The binder covered a surface of helices and loops on a tRNA-uridine aminocarboxypropyltransferase from Pseudomonadota, where a tryptophan, several arginines and prolines, and stretches of exposed backbone lay within its reach. All structures and binding effects described here were computed rather than measured, and may be mistaken.

Target sequence: MHTFQNRRNSAAPGRRPTCARCLRPQSHCLCARIPSLDSRTRILVLQHPDESRHALNTARLAVLGLRNASLHVGTRHDPALWRVDGYQARLLFPGPDAAVLQATPADATPTLLVVPDGTWRQARQLLAGNPELAALPRVTVPSDAVSRYRVRHVALPQALATIEAVAAALAALEAPRAFDALLAPFEALVAGQIEAMGQARYERHHVRREGSRMARDGEGG

Starting minibinder, 88 residues: EKFTVLDSADGFLITITVDTSGGSSVMVSNSDDKPGEEKEVELEDLDPRTKKFVKKLKKFLKNNKFKSFEDFMDRYEEFQEDFRKSLQ

Computed backbone of the complex, before any changes:
């Protein structure tokens, strides 16, 4: 059993080989699961630097699965990244002023969808540091796309992962096309994460129960 | 100002309606329900962890008045993190 860790906070890279493409350990490489999907929509993921340390960072998997996508890490960005001839830039960001995504008509300019990757506070920090980004028209995924593209998780309330949000957004913008295939590597990652969590909880519970029995043997229990 | 925030738990959709000039509320439905045909799930029908979250969320909404969407989202993120920490 293994867990991919951020290279800055983990053992030296030479200890266990990692895949150069998906950055997972070779023994748990996800590349065979990653599709190569075309889209008229361009996806630009702007990842907060702190988010790259999260074990379920899905932005890289999303971008690897799409032919018309890129990932940029940082707190400041050149507006040329989203000011691209032939595209209408939109910011995936919730709020009362955000328009619900709808299918792009065939004769309309395609969307360049900017996807902040990070927590709510990290995404707000990105907007605060990038006024030209903050000025973009805002959009959100429709609620039925949330239901369709949510990968099963351990029962904790949480927002869509970046790859789920990207798949839902693409499905909305390019209806009637479906983007379920984008989720394949994330489904594998989540299944492995649930298994690792279950094993870790079992091991902690088992050790604690034996320790409790030893202490409770003095009490008659 | 009035807005809706969607959250989810395993198998459930959690819909939070916030009214900055009035009261806020929460509805839980099955994530399988068709949009517009959501049926409210009663607290006693929820798994223990989701039930605990929804109970705390109702208290959070009752005990707070929100100035804006951004104010709600800042404080909701703290609430979610506090809940997750309480499970460790």
């Amino acid at each position: 059993m293994h867990t991919f860790q951020n290279r800055r906070n983990s053992a030296a890279p030479g200890r266990r080989p990692t895949c150069a493409r998906c950055l997972r350990p070779q023994s748990h490489c996800l590349c065979a699961r990653i599709p190569s999907l075309d889209s008229r929509t361009r996806i630009l993921v702007l990842q907060h630097p702190d988010e790259s340390r999260h074990a379920l960072n899905t932005a890289r998997l999303a971008v690897l699965g799409l032919r018309n996508a890129s990932l940029h890490v940082g707190t400041r960005h050149d507006p040329a990244l989203w000011r691209v001839d032939g595209y209408q830039a939109r910011l995936l960001f919730p709020g009362p002023d955000a328009a619900v995504l709808q299918a792009t008509p065939a004769d309309a300019t395609p969307t360049l969808l900017v996807v902040p990757d990070g927590t709510w506070r990290q995404a707000r920090q990105l907007l605060a540091g990038n006024p030209e980004l903050a000025a973009l028209p805002r959009v959100t995924v429709p609620s039925d796309a949330v239901s369709r593209y949510r990968v099963r998780h351990v029962a904790l309330p949480q927002a869509l992962a970046t790859i789920e949000a990207v798949a839902a957004a693409l499905a909305a913008l390019e209806a009637p096309r479906a983007f379920d295939a984008l989720l394949a590597p994330f489904e594998a990652l989540v299944a492995g994460q649930i298994e690792a969590m279950g094993q870790a909880r079992y091991e902690r519970h088992h050790v604690r129960r034996e320790g409790s029995r030893m202490a409770r043997d003095g009490e008659g229990g | 100002e009035k807005f809706t925030v969607l959250d989810s738990a395993d198998g459930f959709l959690i819909t939070i309606t916030v009214d900055t000039s009035g009261g806020s509320s929460v509805m839980v439905s099955n994530s399988d329900d068709k949009p517009g045909e959501e049926k409210e799930v009663e607290l006693e029908d929820l798994d223990p962890r989701t039930k605990k979250f929804v109970k705390k969320l109702k208290k959070f909404l009752k005990n707070n008045k929100f100035k804006s969407f951004e104010d709600f989202m800042d404080r909701y993120e703290e609430f979610q993190e506090d809940f997750r920490k309480s499970l460790q």

The binder's first strand and nearby loops met the target between Ser143 and Gln158, and its first helix touched target Leu156 and Pro157. Its second helix lay against target Trp120, Arg121 and Arg124 and the loop from Pro94 to Pro96. Throughout, residues numbered above 88 belong to the target. Each trial mutated the reference, meaning the best design so far, beginning with the starting sequence.

## Trial 1: S31L

The S31L mutant was predicted to bind the target far more avidly than the reference. Ser31, in a binder loop, had only grazed target Ser147, whereas leucine packed against Val146, Ser147, Arg150 and Arg152. Arginine has a hydrocarbon stem beneath its charged tip, so leucine probably found nonpolar surface that serine could not reach. Among other gains, binder Asp10 formed a backbone hydrogen bond with target Val154. S31L was carried forward.

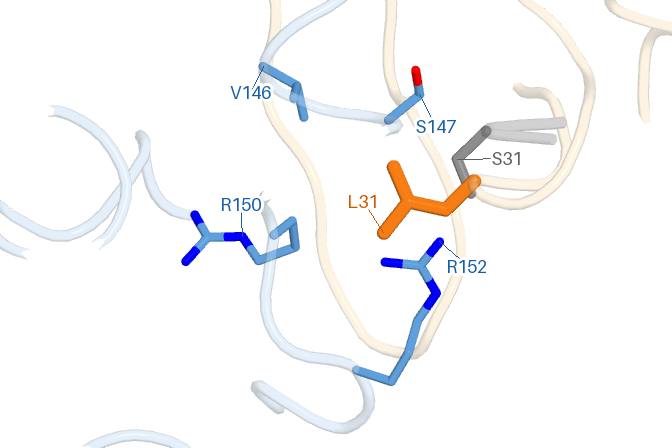
S31L, with the old side chain in gray, the new one in orange, and target Val146, Ser147, Arg150 and Arg152 in blue. In every panel, a dashed line is a polar contact in that particular model; a bond that most other predictions lack is treated as absent in the text.

## Trial 2: R49F and D74Y

For the R49F/D74Y variant, predicted affinity fell sharply relative to the reference. In the binder's first helix, Arg49 had hydrogen-bonded to the backbone of target Ala155, but phenylalanine found no lasting partner. In the second helix, Tyr74 rested on target Trp120 and Arg121, giving up the aspartate's hydrogen bonds to them and its salt bridge with Arg124. Either loss of polar contacts could have been responsible.

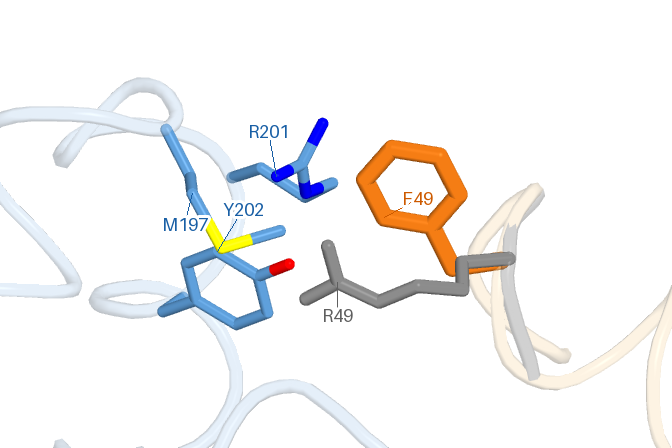
R49F, with target Met197, Arg201 and Tyr202.

## Trial 3: E77I and F83W

Following E77I and F83W, both in the binder's second helix, the modelled complex was much less stable. Glu77 had hydrogen-bonded to the backbone of target Trp120 and Arg121 and formed a salt bridge with the latter, while Phe83 had just brushed Pro157. The variant could not be placed reliably on the target. Isoleucine cannot make glutamate's polar contacts, a plausible cause, although the bulkier tryptophan may have contributed.

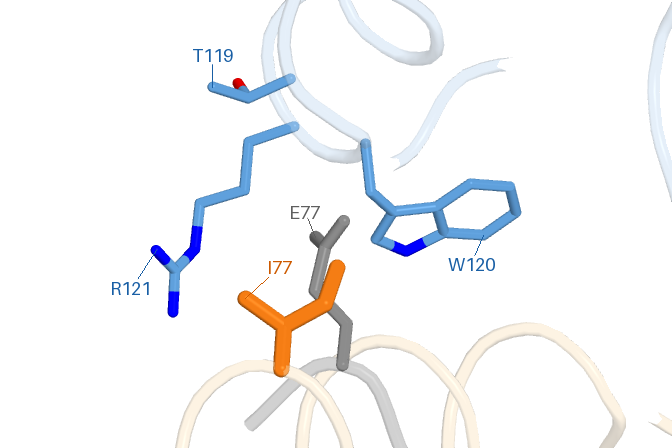
E77I, with target Thr119, Trp120 and Arg121.

## Trial 4: S8E

The S8E mutant was expected to bind far less avidly than the reference. Ser8, on the binder's first strand, had hydrogen-bonded to target Arg150 and paired backbone to backbone with Gln158. Glutamate might seem a natural partner for arginine, yet no dependable binding arrangement emerged. The close approach of the backbones may have left room only for a small side chain.

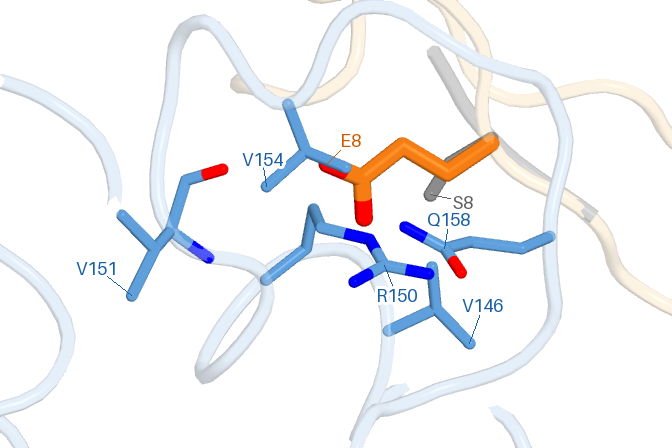
S8E laid onto the reference pose, with target Arg150, Val154 and Gln158.

## Trial 5: F53Y

For the F53Y variant, computed affinity dropped steeply. Phe53, in the binder's first helix, had packed against target Pro157, and tyrosine did not hold that contact. The binder shifted, gaining some polar contacts but losing Ala9's packing and Asp10's backbone bond to target Val154. The added hydroxyl was probably hard to accommodate in a nonpolar setting.

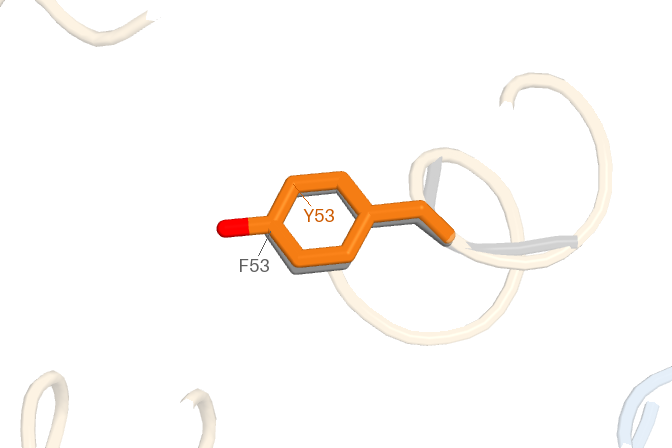
F53Y, with no target residue near enough to be drawn.

## Trial 6: L31W

Following L31W, the complex was predicted to be far less stable. Binder Leu31 had nestled against target Val146, Ser147, Arg150 and Arg152, but the tryptophan variant had no convincing placement. Together with the first trial, this suggested a size preference, with serine offering too little surface and a rigid indole too much bulk.

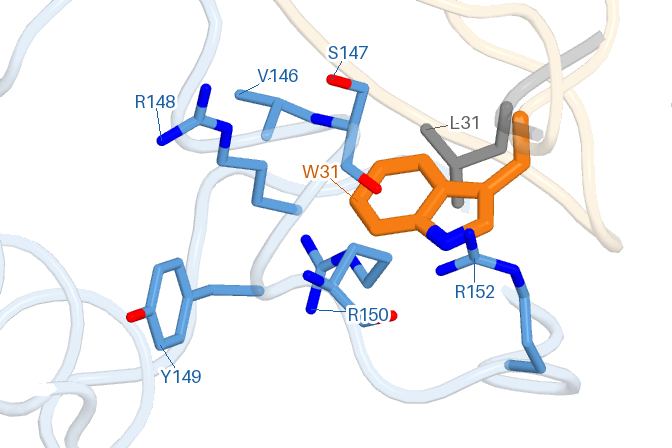
L31W laid onto the reference pose, with target Val146 through Arg150 and Arg152.

## Trial 7: L6F and E78D

The L6F/E78D mutant was predicted to bind more avidly than the reference. On the binder's first strand, Phe6 kept leucine's partners, target Ser143 and Val146, while offering them a broader face. In the second helix, Asp78 formed a salt bridge with target Arg121, which the longer glutamate had hardly touched. Binder Ser8 lost its backbone bond to Gln158, and Ala9 its packing on Leu156. Neither mutation could be credited alone, and both entered the reference.

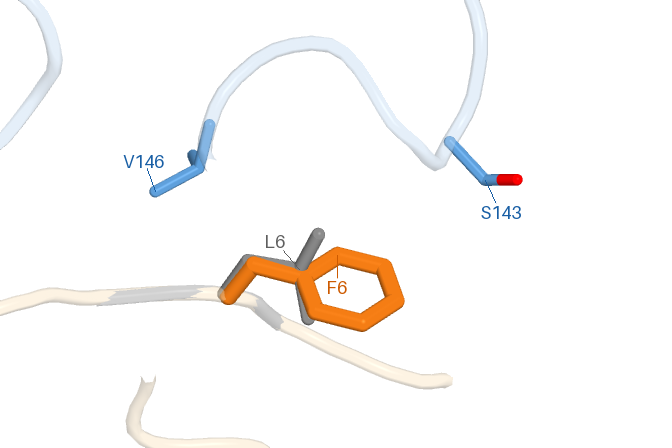
L6F, with target Ser143 and Val146.

## Trial 8: R49I and Q80F

For the R49I/Q80F variant, modelled affinity fell far below that of the reference. Binder Arg49 had by now been leaning on target Leu156, which isoleucine only skimmed. In the second helix, Phe80 packed against Leu156 and Pro157, where glutamine had made little contact. The binder moved, however, parting Phe6 from target Val146 and Leu31 from Arg150. The new packing seemed to come at the expense of established contacts.

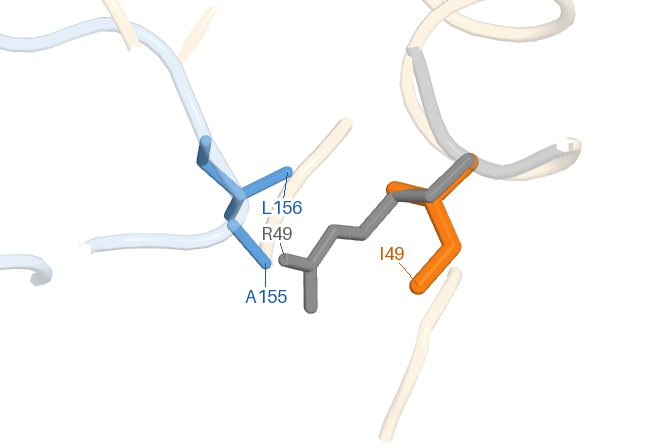
R49I, with target Ala155 and Leu156.

## Trial 9: D10N and R49I

Following D10N and R49I, the computed complex was more stable. In the loop after the binder's first strand, Asn10 kept the backbone bond to target Val154 but no longer packed on Ala155, while Ile49 again only grazed Leu156. The binder resettled, restoring Ser8's backbone pairing with target Gln158 and Ala9's packing on Leu156, and moving Asp7's hydrogen bond from Gln158 to Ala159.

Neither new side chain added a contact, so better seating of the strand may explain the gain. Both mutations were kept. Since R49I was tolerated here, Q80F became the likelier culprit in the previous trial.

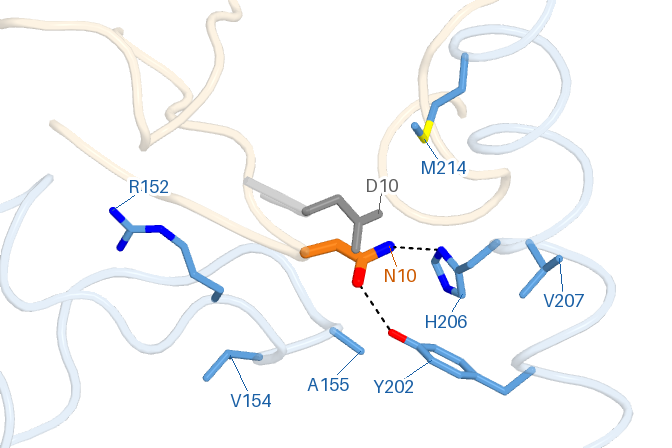
D10N, with target residues including Arg152, Val154 and Ala155.

## Trial 10: D7V and N10D

The D7V/N10D mutant was expected to bind about as well as the reference. On the binder's strand, Val7 gave up the hydrogen bond to target Ala159 and packed against Pro157 as well as Gln158. Asp10 retained the backbone bond to Val154. Gains and losses may have cancelled, and the reference was unchanged.

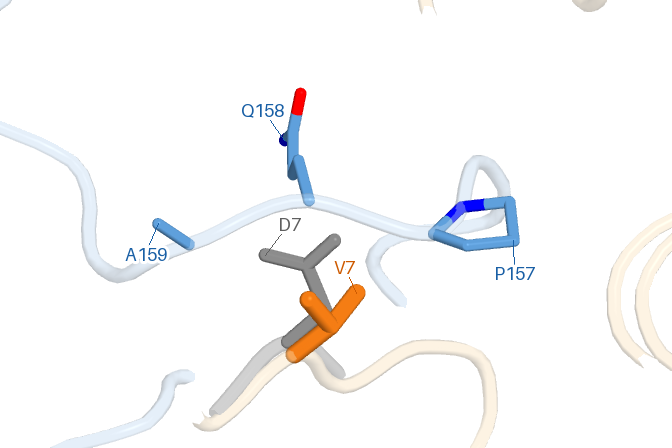
D7V, with target Pro157, Gln158 and Ala159.

## Trial 11: D32A

For the D32A variant, predicted affinity stayed roughly level. Asp32, in a binder loop, had formed a salt bridge with target Arg152, whereas Ala32 hydrogen-bonded through its backbone to Ser147. Neighbouring binder Asp33 took over the salt bridge, which probably cushioned the loss. The mutation was not kept.

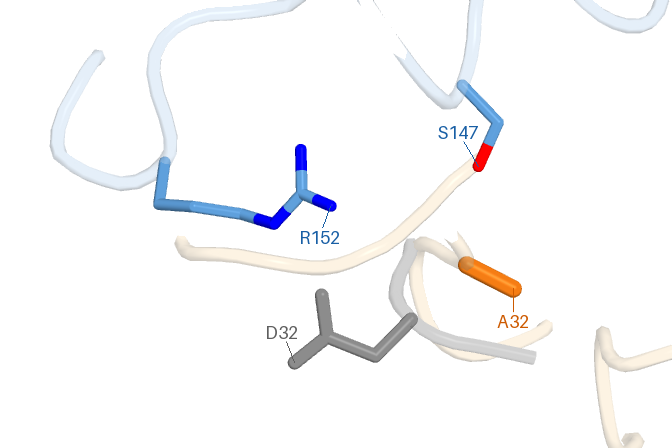
D32A, with target Ser147 and Arg152.

## Trial 12: L46P

Following L46P, the modelled complex was about equally stable. Neither residue at this binder loop position made sustained contact with the target, and the loop apparently tolerated proline's restricted backbone. New contacts elsewhere, including those of binder Asn10 with target Ala155, brought no clear benefit, so Leu46 stayed.

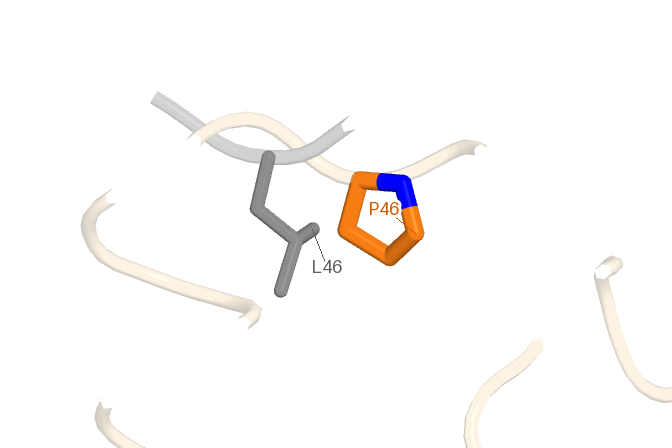
L46P, with no target residue near enough to be drawn.

## Trial 13: G11W and M73V

The G11W/M73V mutant was predicted to bind much less avidly than the reference. Binder Gly11, in a loop, had paired its backbone with target Arg152, and Met73 in the second helix had lain against Trp120. The variant's position on the target was uncertain. Tryptophan may have crowded the loop, or the shorter valine, which also suits helices less well, may have fallen short of Trp120.

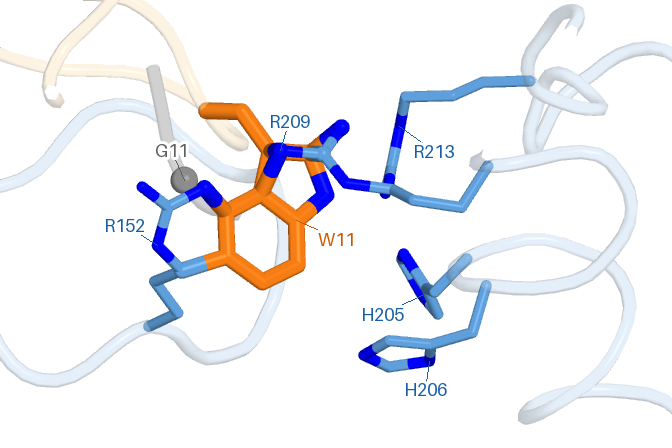
G11W, with target Arg152, His205, His206, Arg209 and Arg213.

## Trial 14: S8W and F53I

For the S8W/F53I variant, computed affinity fell a long way. Binder Trp8 packed on target Val146 but abandoned serine's hydrogen bonds to Arg150 and Gln158, and in the shifted complex Phe6 left Ser143 and Val146. Ile53 still touched target Pro157, so the strand mutation looked the more disruptive, though it was not tested alone.

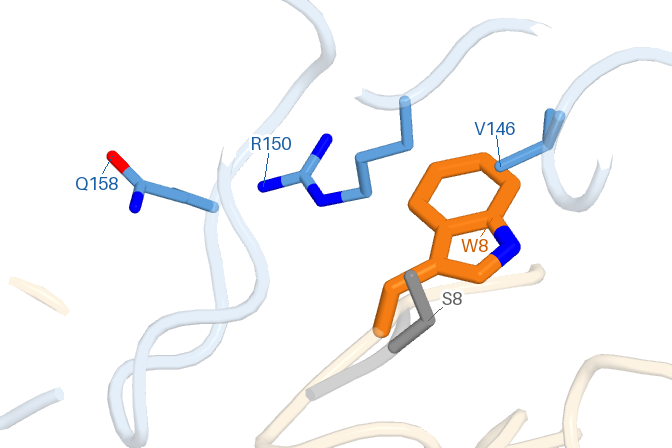
S8W, with target Val146, Arg150 and Gln158.

## Trial 15: F69L and E77Y

Following F69L and E77Y in the binder's second helix, the predicted complex was far less stable, and its geometry was unreliable. Phe69 had spanned target Pro94, Gly95, Pro96 and Trp120, a patch that leucine might cover less fully. Tyr77 lacked the charge for glutamate's salt bridge with target Arg121. As in trial 3, a second mutation obscured the cost of losing Glu77.

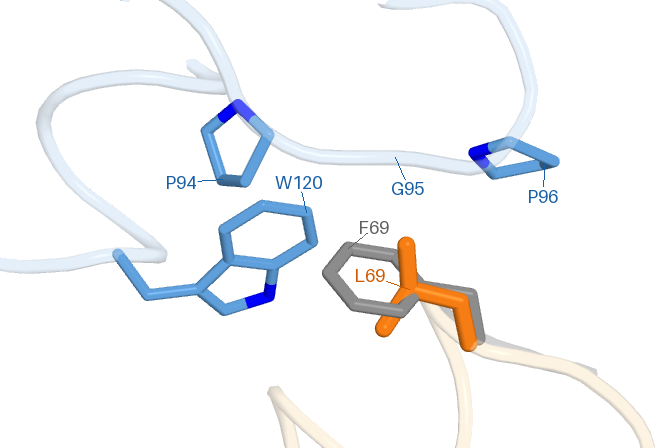
F69L laid onto the reference pose, with target Pro94, Gly95, Pro96 and Trp120.

## Trial 16: E1Y and L31F

The E1Y/L31F mutant was expected to bind far more weakly than the reference. At the binder's N-terminus, tyrosine lost only a glancing contact with target Pro96. Phe31 kept target Ser147 and Arg150 but lost Arg152, and the binder shifted, breaking Asp7's bond to Ala159. This echoed L31W and suggested that aromatic rings fitted position 31 poorly, although E1Y could have contributed.

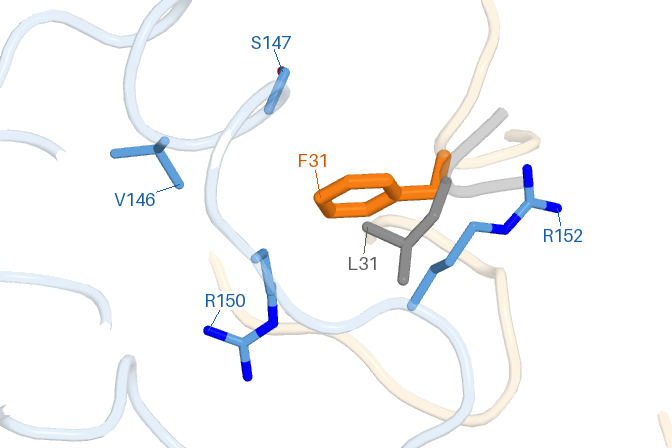
L31F, with target Val146, Ser147, Arg150 and Arg152.

## Trial 17: S8R and D74E

For the S8R/D74E variant, predicted affinity fell sharply. Binder Arg8 lost serine's bond to target Arg150, but reached the backbone of Val151, Gln158 and Ala159 and formed a salt bridge with Glu164. Binder Glu74, despite its unchanged charge, lost the hydrogen bond to Trp120 and the salt bridge with Arg124. The binder also moved, costing Phe6, Ala9 and Leu31 some packing. Arginine's new bonds apparently could not offset these losses.

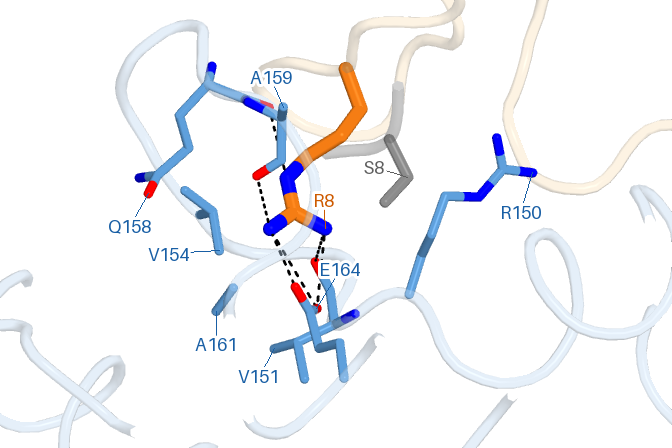
S8R, with target Arg150, Val151, Gln158, Ala159 and Glu164.

## What the predictions favored

The best design was that of trial 9, which carried L6F, D10N, S31L, R49I and E78D and was predicted to bind far better than the start.

Final sequence: EKFTVFDSANGFLITITVDTSGGSSVMVSNLDDKPGEEKEVELEDLDPITKKFVKKLKKFLKNNKFKSFEDFMDRYEDFQEDFRKSLQ

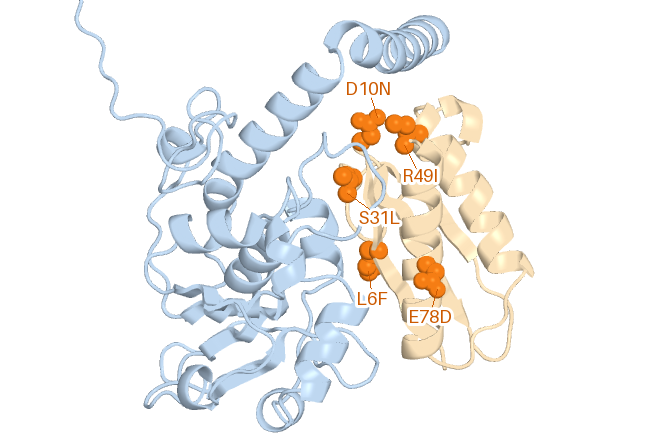
The whole final complex, with the target in pale blue, the binder in pale orange and the side chains that differ from the start as orange spheres.

Along the target's stretch from Ser143 to Ala159, the predictions favored a medium-sized aliphatic side chain at binder position 31, a small serine at 8, and phenylalanine over tyrosine at 53. Single mutations supported each preference. Binder residues 8, 10 and 11 paired with the target's backbone, while Phe6 covered Ser143 and Val146.

Around target Trp120, Arg121 and Arg124, they favored nonpolar packing from binder Phe69 and Met73 beside the acidic Asp74, Glu77 and Asp78, although this evidence came from paired mutations. Binder positions 32 and 46, and probably 7, were more forgiving. The changes to avoid were aromatic rings at 31, long or bulky side chains at 8, a hydroxyl on the ring at 53 and, less certainly, bulk at 11 or 80 and replacement of Asp74 or Glu77.